Substitutions in a minibinder against Ruminococcus PglB

The target was PglB from Ruminococcus, possibly a single domain of the protein.

Target sequence: MNNLLIIGAGQYGMVAKEIAESTGEYDKIAFLDDNNPVAIGKISDYVKFRSEYDCAVVAVGNSDFRLSFINMLFNAGYNIPKLIHPRAYVSPSAKIGMGCFVEPMAVVHTDVTIMSGCIISAGAILNHNSVIEKGCHINCGSIVKSGVQVAAGTQSGYGDLFDNDYHHGSLAV

Starting binder sequence: MTEEELLQAIADDPDFPLANYRRGREMGFSPEFMLEFVVDNIEDVFYRLARLTGDPSYLEEGERRIDQFLEDIR

Folding the sequences together gives this model.
Amino acid sequence: MNNLLIIGAGQYGMVAKEIAESTGEYDKIAFLDDNNPVAIGKISDYVKFRSEYDCAVVAVGNSDFRLSFINMLFNAGYNIPKLIHPRAYVSPSAKIGMGCFVEPMAVVHTDVTIMSGCIISAGAILNHNSVIEKGCHINCGSIVKSGVQVAAGTQSGYGDLFDNDYHHGSLAV
Amino acid sequence: MTEEELLQAIADDPDFPLANYRRGREMGFSPEFMLEFVVDNIEDVFYRLARLTGDPSYLEEGERRIDQFLEDIR
Repeated sequence: MNNLLIIGAGQYGMVAKEIAESTGEYDKIAFLDDNNPVAIGKISDYVKFRSEYDCAVVAVGNSDFRLSFINMLFNAGYNIPKLIHPRAYVSPSAKIGMGCFVEPMAVVHTDVTIMSGCIISAGAILNHNSVIEKGCHINCGSIVKSGVQVAAGTQSGYGDLFDNDYHHGSLAV
Repeated sequence: MTEEELLQAIADDPDFPLANYRRGREMGFSPEFMLEFVVDNIEDVFYRLARLTGDPSYLEEGERRIDQFLEDIR
């Protein structure tokens, strides 16, 4: 049995479901969500669904919530996979933590480390030897230069460049 | 089972947190990754217990349990 429970049925929940479907690895995929009627239960029901679902991921944009709920799911006995779209490139030497999402056309290059609960969005490029700390969202088209370390919980704008002097895509006020 | 009941059961389990460390290692995660993950896991359990019960002594217990875990995996 390889059944996946997705925490969060918002827009990112739908992205996560598509990634999971494209891997072909899951027999059944379902949501928990407090609002969306597509969900099979509320988020607080996660303990009771463990008997039917062996894998879970957290598809919620808030980094602190995502990281904390990964811990709760792990404590309840869930496997917390990384969801990597088949059209992403991930180097064989890269290390990717629990509950990460790697969207289509993302590039995770040689010796990159991605810690738990990160979202690597479509077309993002993590150049060789970079480190993405836990709970980051590296948004679409962003580039992390080689060897750069992105601090935990960082949420980038679209197309941001991370170097030794990280810059948001517009002038800081 | 309520969130508080689950967290208390985890905190009282004599195999916590070593069982979590071993399980992650069996899933293929490195020792270095699991060390960081389990430390965060312990902090989260005891922080939530402190908040849910209103008893701040859980924060000190969390620190003690992290120290014990680091000793146990050495």

All structures here were modeled, and every effect on binding is a prediction rather than a measurement.

Variant 1. Leu6→Ile/Phe29→Tyr was predicted to bind better than the starting design. In the binder's first helix, Leu6 had rested against target Tyr46, whereas Ile6 met target Met72. In a binder loop, Tyr29 kept the phenylalanine's contact with target Met98 and also reached Gly97. Both substitutions preserved the character of the side chain while adjusting its fit, and this variant alone could not divide the credit. It became the current lead.

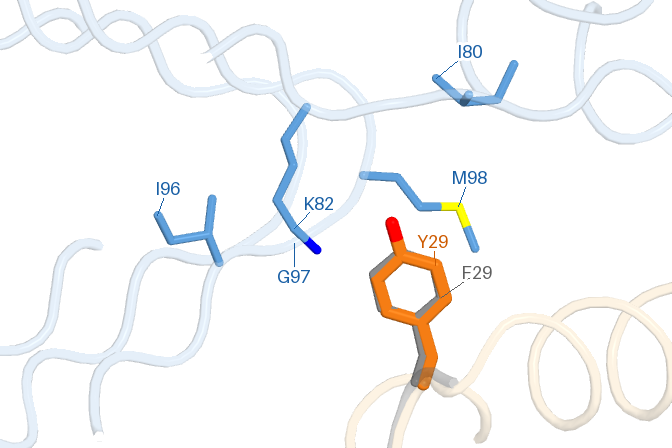
Phe29→Tyr near target Gly97 and Met98, with the old side chain in gray, the new one in orange and target residues in blue. In every panel, a dashed line is a polar contact in that particular model; a bond that most other predictions lack is treated as absent in the text.

Variant 2. With Arg23→Leu, predicted affinity was far lower than for the current lead. Arg23, in the binder's second helix, had hydrogen-bonded to the backbone of target Phe74 and Tyr78 while lying against Phe74 and Gly77. Leucine has no side-chain donor for backbone carbonyls, which probably explained the loss, although the variant could not be placed reliably on the target.

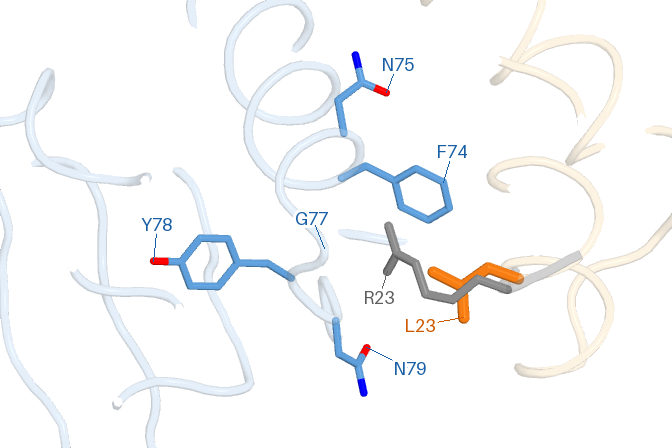
Arg23→Leu beside target Phe74, Gly77 and Tyr78.

Variant 3. Arg23→Ile was also predicted to bind far worse, again without a trustworthy model of the complex. Like leucine, isoleucine lacks arginine's reach and its guanidinium group. The two results suggested that this spot, where a target helix runs into a loop, needed hydrogen bonds more than hydrophobic bulk. Arg23 stayed.

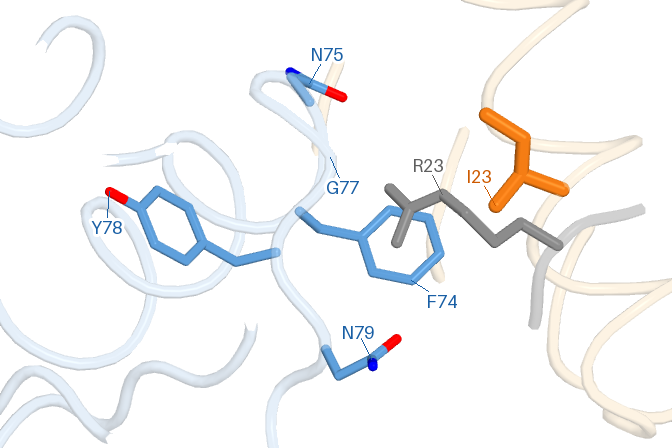
Arg23→Ile with target Phe74, Gly77 and Tyr78.

Variant 4. Gly24→Glu gave a far lower predicted affinity. Gly24, also in the second helix, had only grazed target Phe74. The glutamate variant had no dependable binding geometry, so its contacts were unknown. Plausibly, there was too little room for a long, charged side chain beside that hydrophobic ring. Glycine was retained.

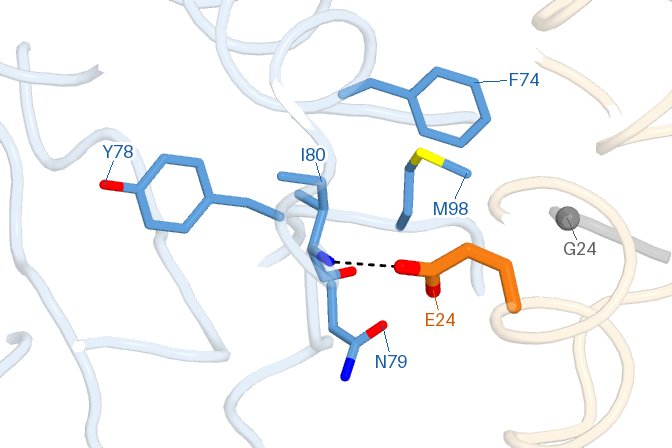
Gly24→Glu near target Phe74, Asn79 and Met98.

Variant 5. For Met27→Gln, predicted affinity was far higher. The second-helix methionine had leaned on target Asn79, while glutamine only brushed Asn79 and Phe74. Elsewhere, binder Phe33 gained a contact with target Gly97. These modest shifts did not explain so large an effect, though an amide may have suited the polar Asn79 better than a thioether did. This variant became the current lead.

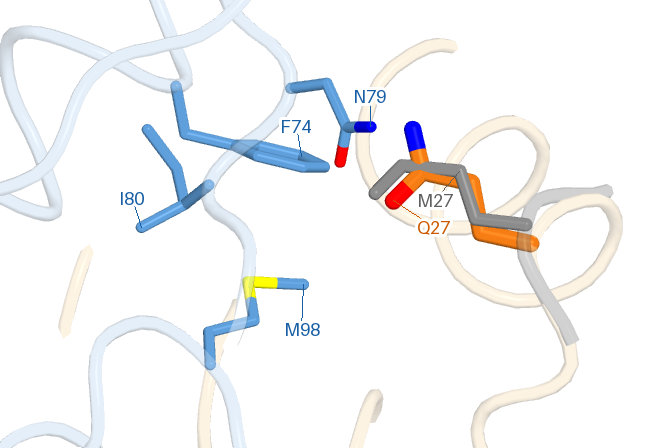
Met27→Gln beside target Phe74 and Asn79.

Variant 6. The reversion Ile6→Leu was predicted to bind worse. In the current lead, Ile6 now sat against target Val47. Leucine touched both Val47 and Tyr46, and binder Glu3 and Arg48 picked up contacts with target Met72, so the added contacts did not account for the outcome. The comparison did isolate a benefit of isoleucine in this background, and Ile6 was kept.

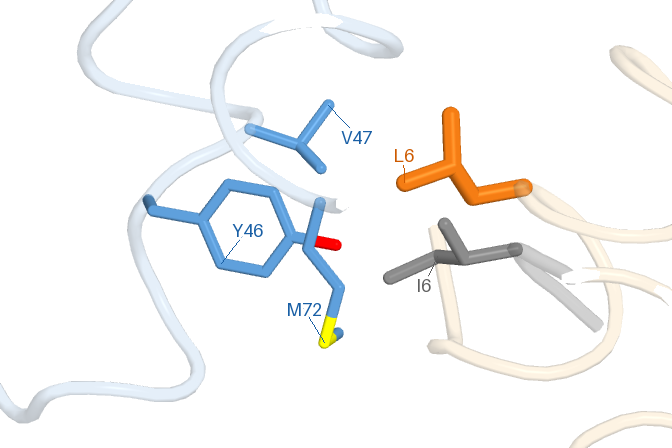
Ile6→Leu among target Tyr46, Val47 and Met72.

Variant 7. Predicted affinity was far lower after Tyr29→Arg. The loop tyrosine had covered target Gly97 and Met98, and with arginine the complex could not be modeled with confidence. Since both phenylalanine and tyrosine had been accommodated, this patch seemed to prefer an aromatic ring to a flexible, charged chain. Tyr29 remained.

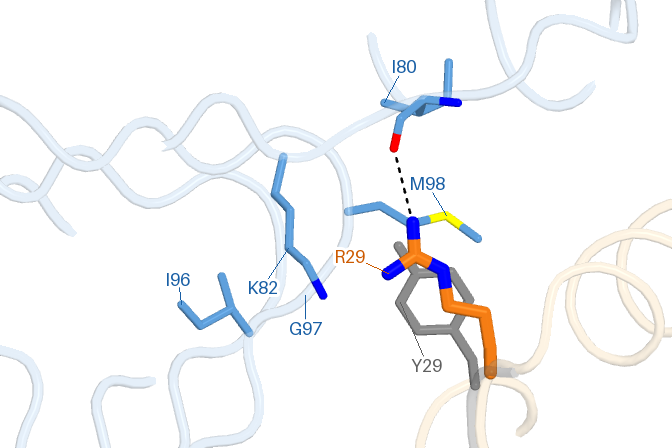
Tyr29→Arg near target Lys82, Gly97 and Met98.

Variant 8. Gly24→Ala/Arg48→Gln was predicted to bind far worse. Ala24 made slight contact with target Met98, where glycine had skimmed Phe74. In the binder's third helix, Arg48 had hydrogen-bonded to target Ser68, but Gln48 made no lasting contact. Binder Gln27 settled against target Asn79, while binder Leu7, Asn41 and Asp44 lost interactions with target Met72, Asn71 and Ser68, respectively. Even a methyl group at position 24 might have shifted the binder, but the effects of the two substitutions could not be separated. Neither was kept.

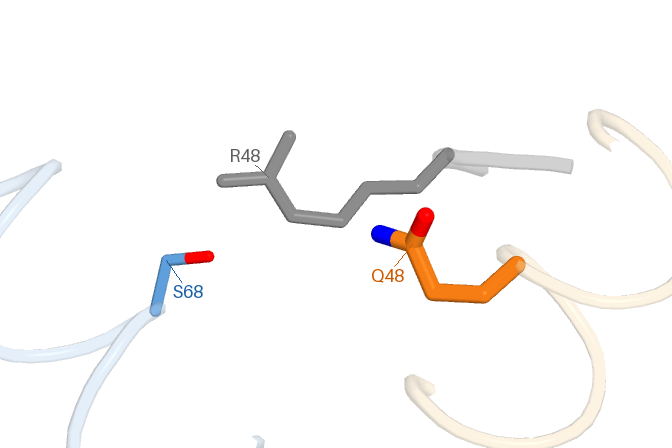
Arg48→Gln and target Ser68.

Variant 9. Arg48→Asn left predicted affinity essentially unchanged. The shorter side chain gave up the hydrogen bond to target Ser68 and stayed only in marginal contact with it. That bond therefore appeared dispensable, which cast suspicion on Ala24 in the previous variant without proving it responsible. The current lead retained Arg48.

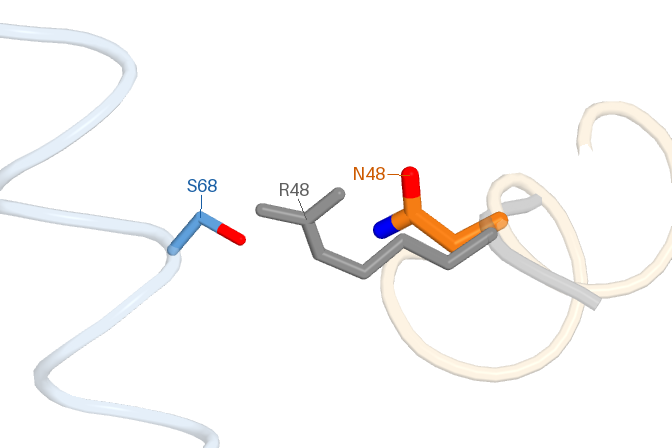
Arg48→Asn next to target Ser68.

Variant 10. Asp44→His lowered predicted affinity. The third-helix aspartate had touched and hydrogen-bonded to target Ser68. Histidine did the same and also reached target Asn71 and Met72, but binder Arg48 lost its bond to Ser68. Because that bond had just appeared expendable, a likelier cause was the ring's bulk or the missing negative charge. Asp44 stayed.

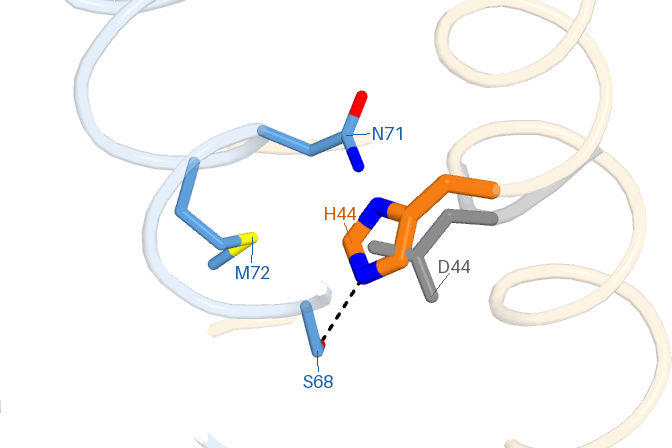
Asp44→His with target Ser68, Asn71 and Met72.

Variant 11. Phe16→Tyr was predicted to bind better. Both rings, in the binder's second helix, lay at the very edge of contact with target Asn75. The added hydroxyl may have suited a partly exposed position, but the contacts offered no explanation for the gain. The variant became the current lead.

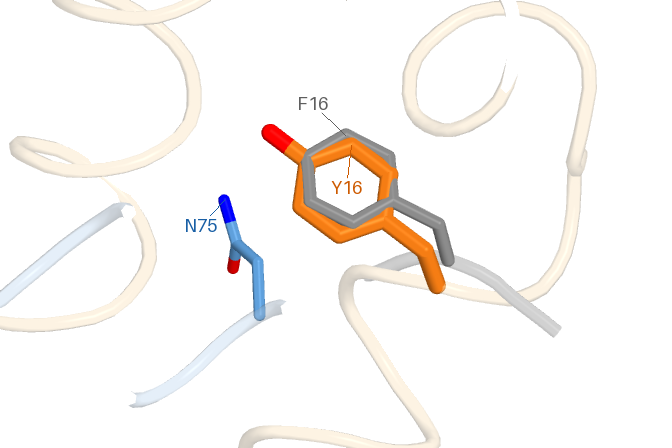
Phe16→Tyr near target Asn75.

Variant 12. The pair Gln27→Tyr/Phe33→Leu had lower predicted affinity. In the current lead, Gln27 hydrogen-bonded to target Asn79, whereas Tyr27 simply lay against Asn79 and Pro81. In the third helix, Phe33 had spanned target Gly97, Met98 and Met115; leucine left Met98 and added Lys95 and Ile96. Binder Tyr29 gained hydrogen bonds to the backbone of target Ile80 and Lys82, and binder Phe37 reached target Asn71, but binder Leu7 lost target Met72. Losing either the amide's bond or the ring's contact with Met98 could have outweighed the gains. Both substitutions were dropped.

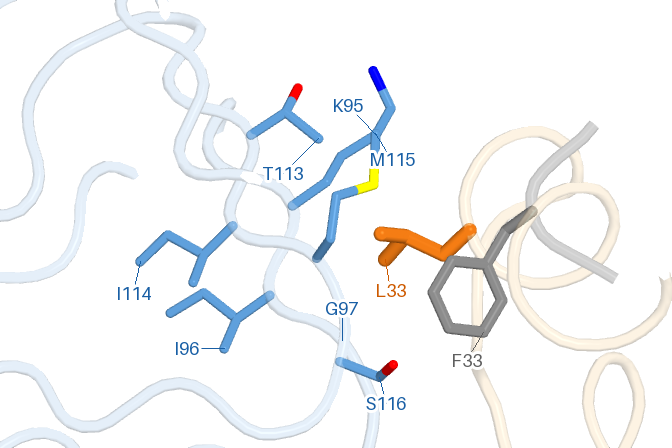
Phe33→Leu among target Lys95, Ile96, Gly97 and Met115.

Variant 13. Tyr47→Phe was predicted to bind about as well as the current lead. Neither residue at this third-helix position engaged the target consistently, so the hydroxyl probably mattered little to the interface. Tyr47 was left in place.

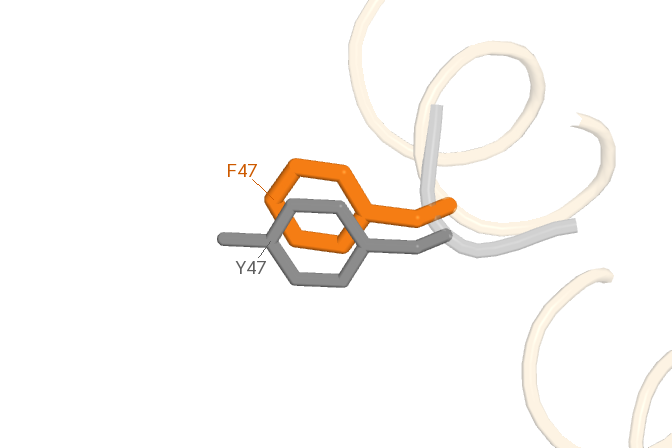
Tyr47→Phe, with no target residue close enough to be drawn.

Variant 14. With Asn41→Glu, the design was predicted to bind far worse. Asn41, in the third helix, had rested on target Asn71 and hydrogen-bonded to Asn75, and glutamate preserved both interactions. However, binder Asp44 lost a hydrogen bond that it made to Asn71 in the current lead, while binder Ile6 gained contact with target Tyr46. A longer, negative side chain close to Asp44 may have disturbed this polar network. The substitution was not kept.

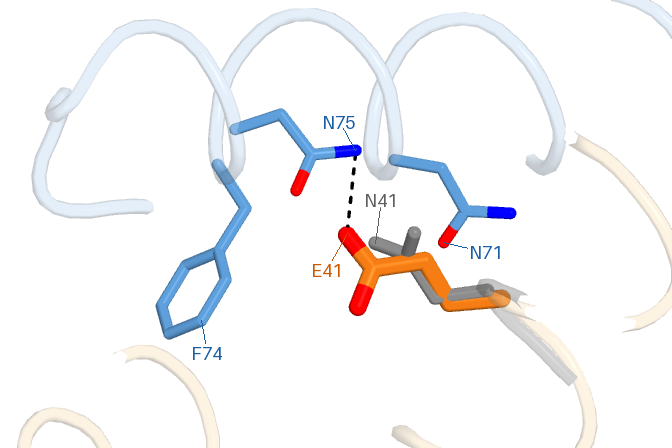
Asn41→Glu beside target Asn71, Phe74 and Asn75.

Variant 15. Asn41→Ala likewise made predicted affinity far lower. Alanine still touched target Asn71 but could not hydrogen-bond to Asn75. Together with the glutamate result, this suggested that the site needed a short, neutral side chain able to form that bond. Asn41 was retained.

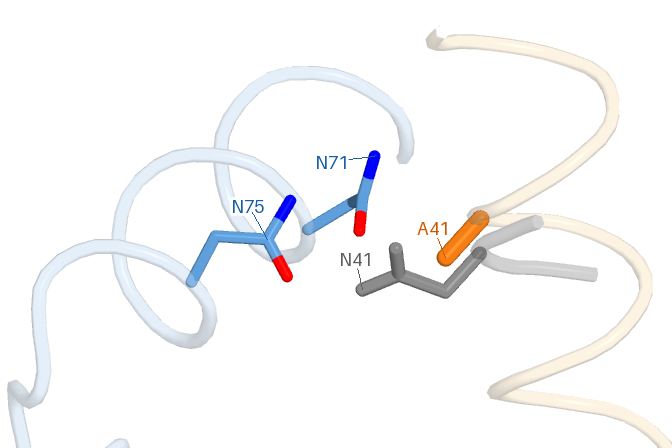
Asn41→Ala with target Asn71 and Asn75.

Variant 16. Gln27→Arg/Asp44→Glu was predicted to bind worse. Arg27 still touched target Asn79 but traded glutamine's hydrogen bond there for bonds to the backbone of Gly77 and Tyr78. Glu44 kept aspartate's interactions with target Ser68 and lost the bond to Asn71, which instead bonded to binder Asn41. Either longer side chain may have fitted less well, and neither was isolated or carried forward.

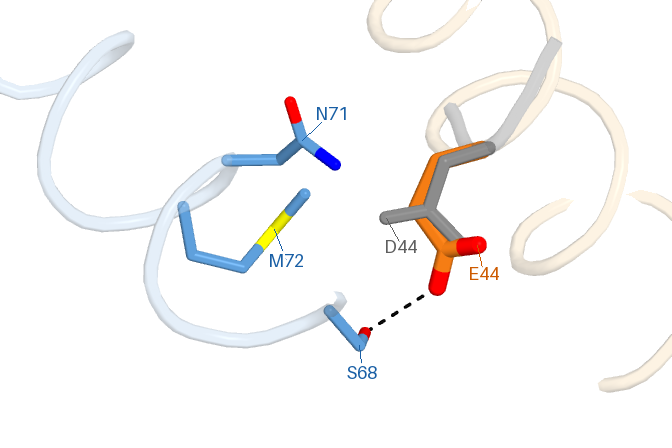
Asp44→Glu near target Ser68, Asn71 and Met72.

Variant 17. Ile6→Met resulted in lower predicted affinity. Methionine extended isoleucine's contact with target Val47 to Tyr46 and Ala76. As with leucine, touching more of the target did not help, perhaps because the compact, β-branched isoleucine fitted this spot better. Ile6 stayed.

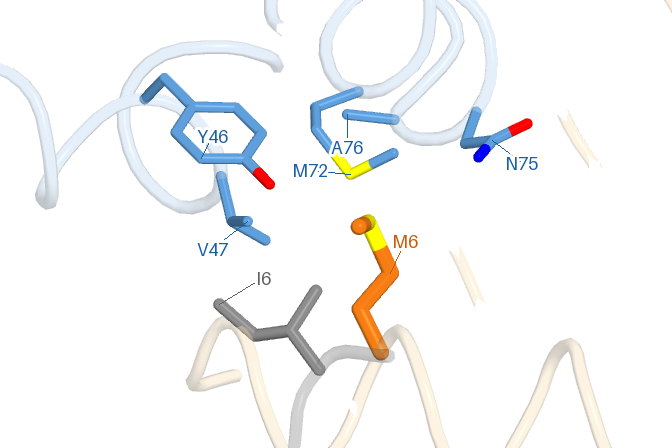
Ile6→Met among target Tyr46, Val47 and Ala76.

The best design overall was variant 11, carrying Leu6→Ile/Phe16→Tyr/Met27→Gln/Phe29→Tyr. It was predicted to bind far better than the starting design, and its interface was modeled with confidence.

Final binder sequence: MTEEEILQAIADDPDYPLANYRRGREQGYSPEFMLEFVVDNIEDVFYRLARLTGDPSYLEEGERRIDQFLEDIR

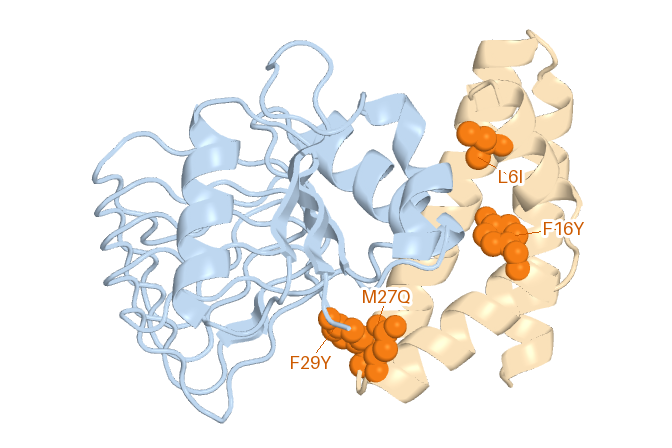
The whole final complex, with the target in pale blue, the binder in pale orange and the side chains that differ from the start as orange spheres.

For this target, the predictions favored precisely sized polar side chains along the stretch from Ser68 to Asn79. On the binder, these were Arg23 for the backbone of target Phe74 and Tyr78, Asn41 for Asn75, Asp44 for Ser68 and Asn71, and Gln27 for Asn79. Beside them, they favored an aromatic binder residue at 29 over target Gly97 and Met98, glycine at 24, isoleucine at 6 against target Val47, and tyrosine at 16.

The model also placed binder Phe33, Met34 and Phe37 on the hydrophobic surface around target Met98, binder Asn20 in a hydrogen bond with target Asn75, and binder Asp40 in a salt bridge with target Lys134, though none was varied alone. Binder positions 47 and 48 tolerated phenylalanine and asparagine, respectively. The predictions argued against aliphatic residues at binder position 23, glutamate at 24, arginine at 29, glutamate or alanine at 41, histidine at 44, and leucine or methionine at 6, even where the replacement touched more of the target.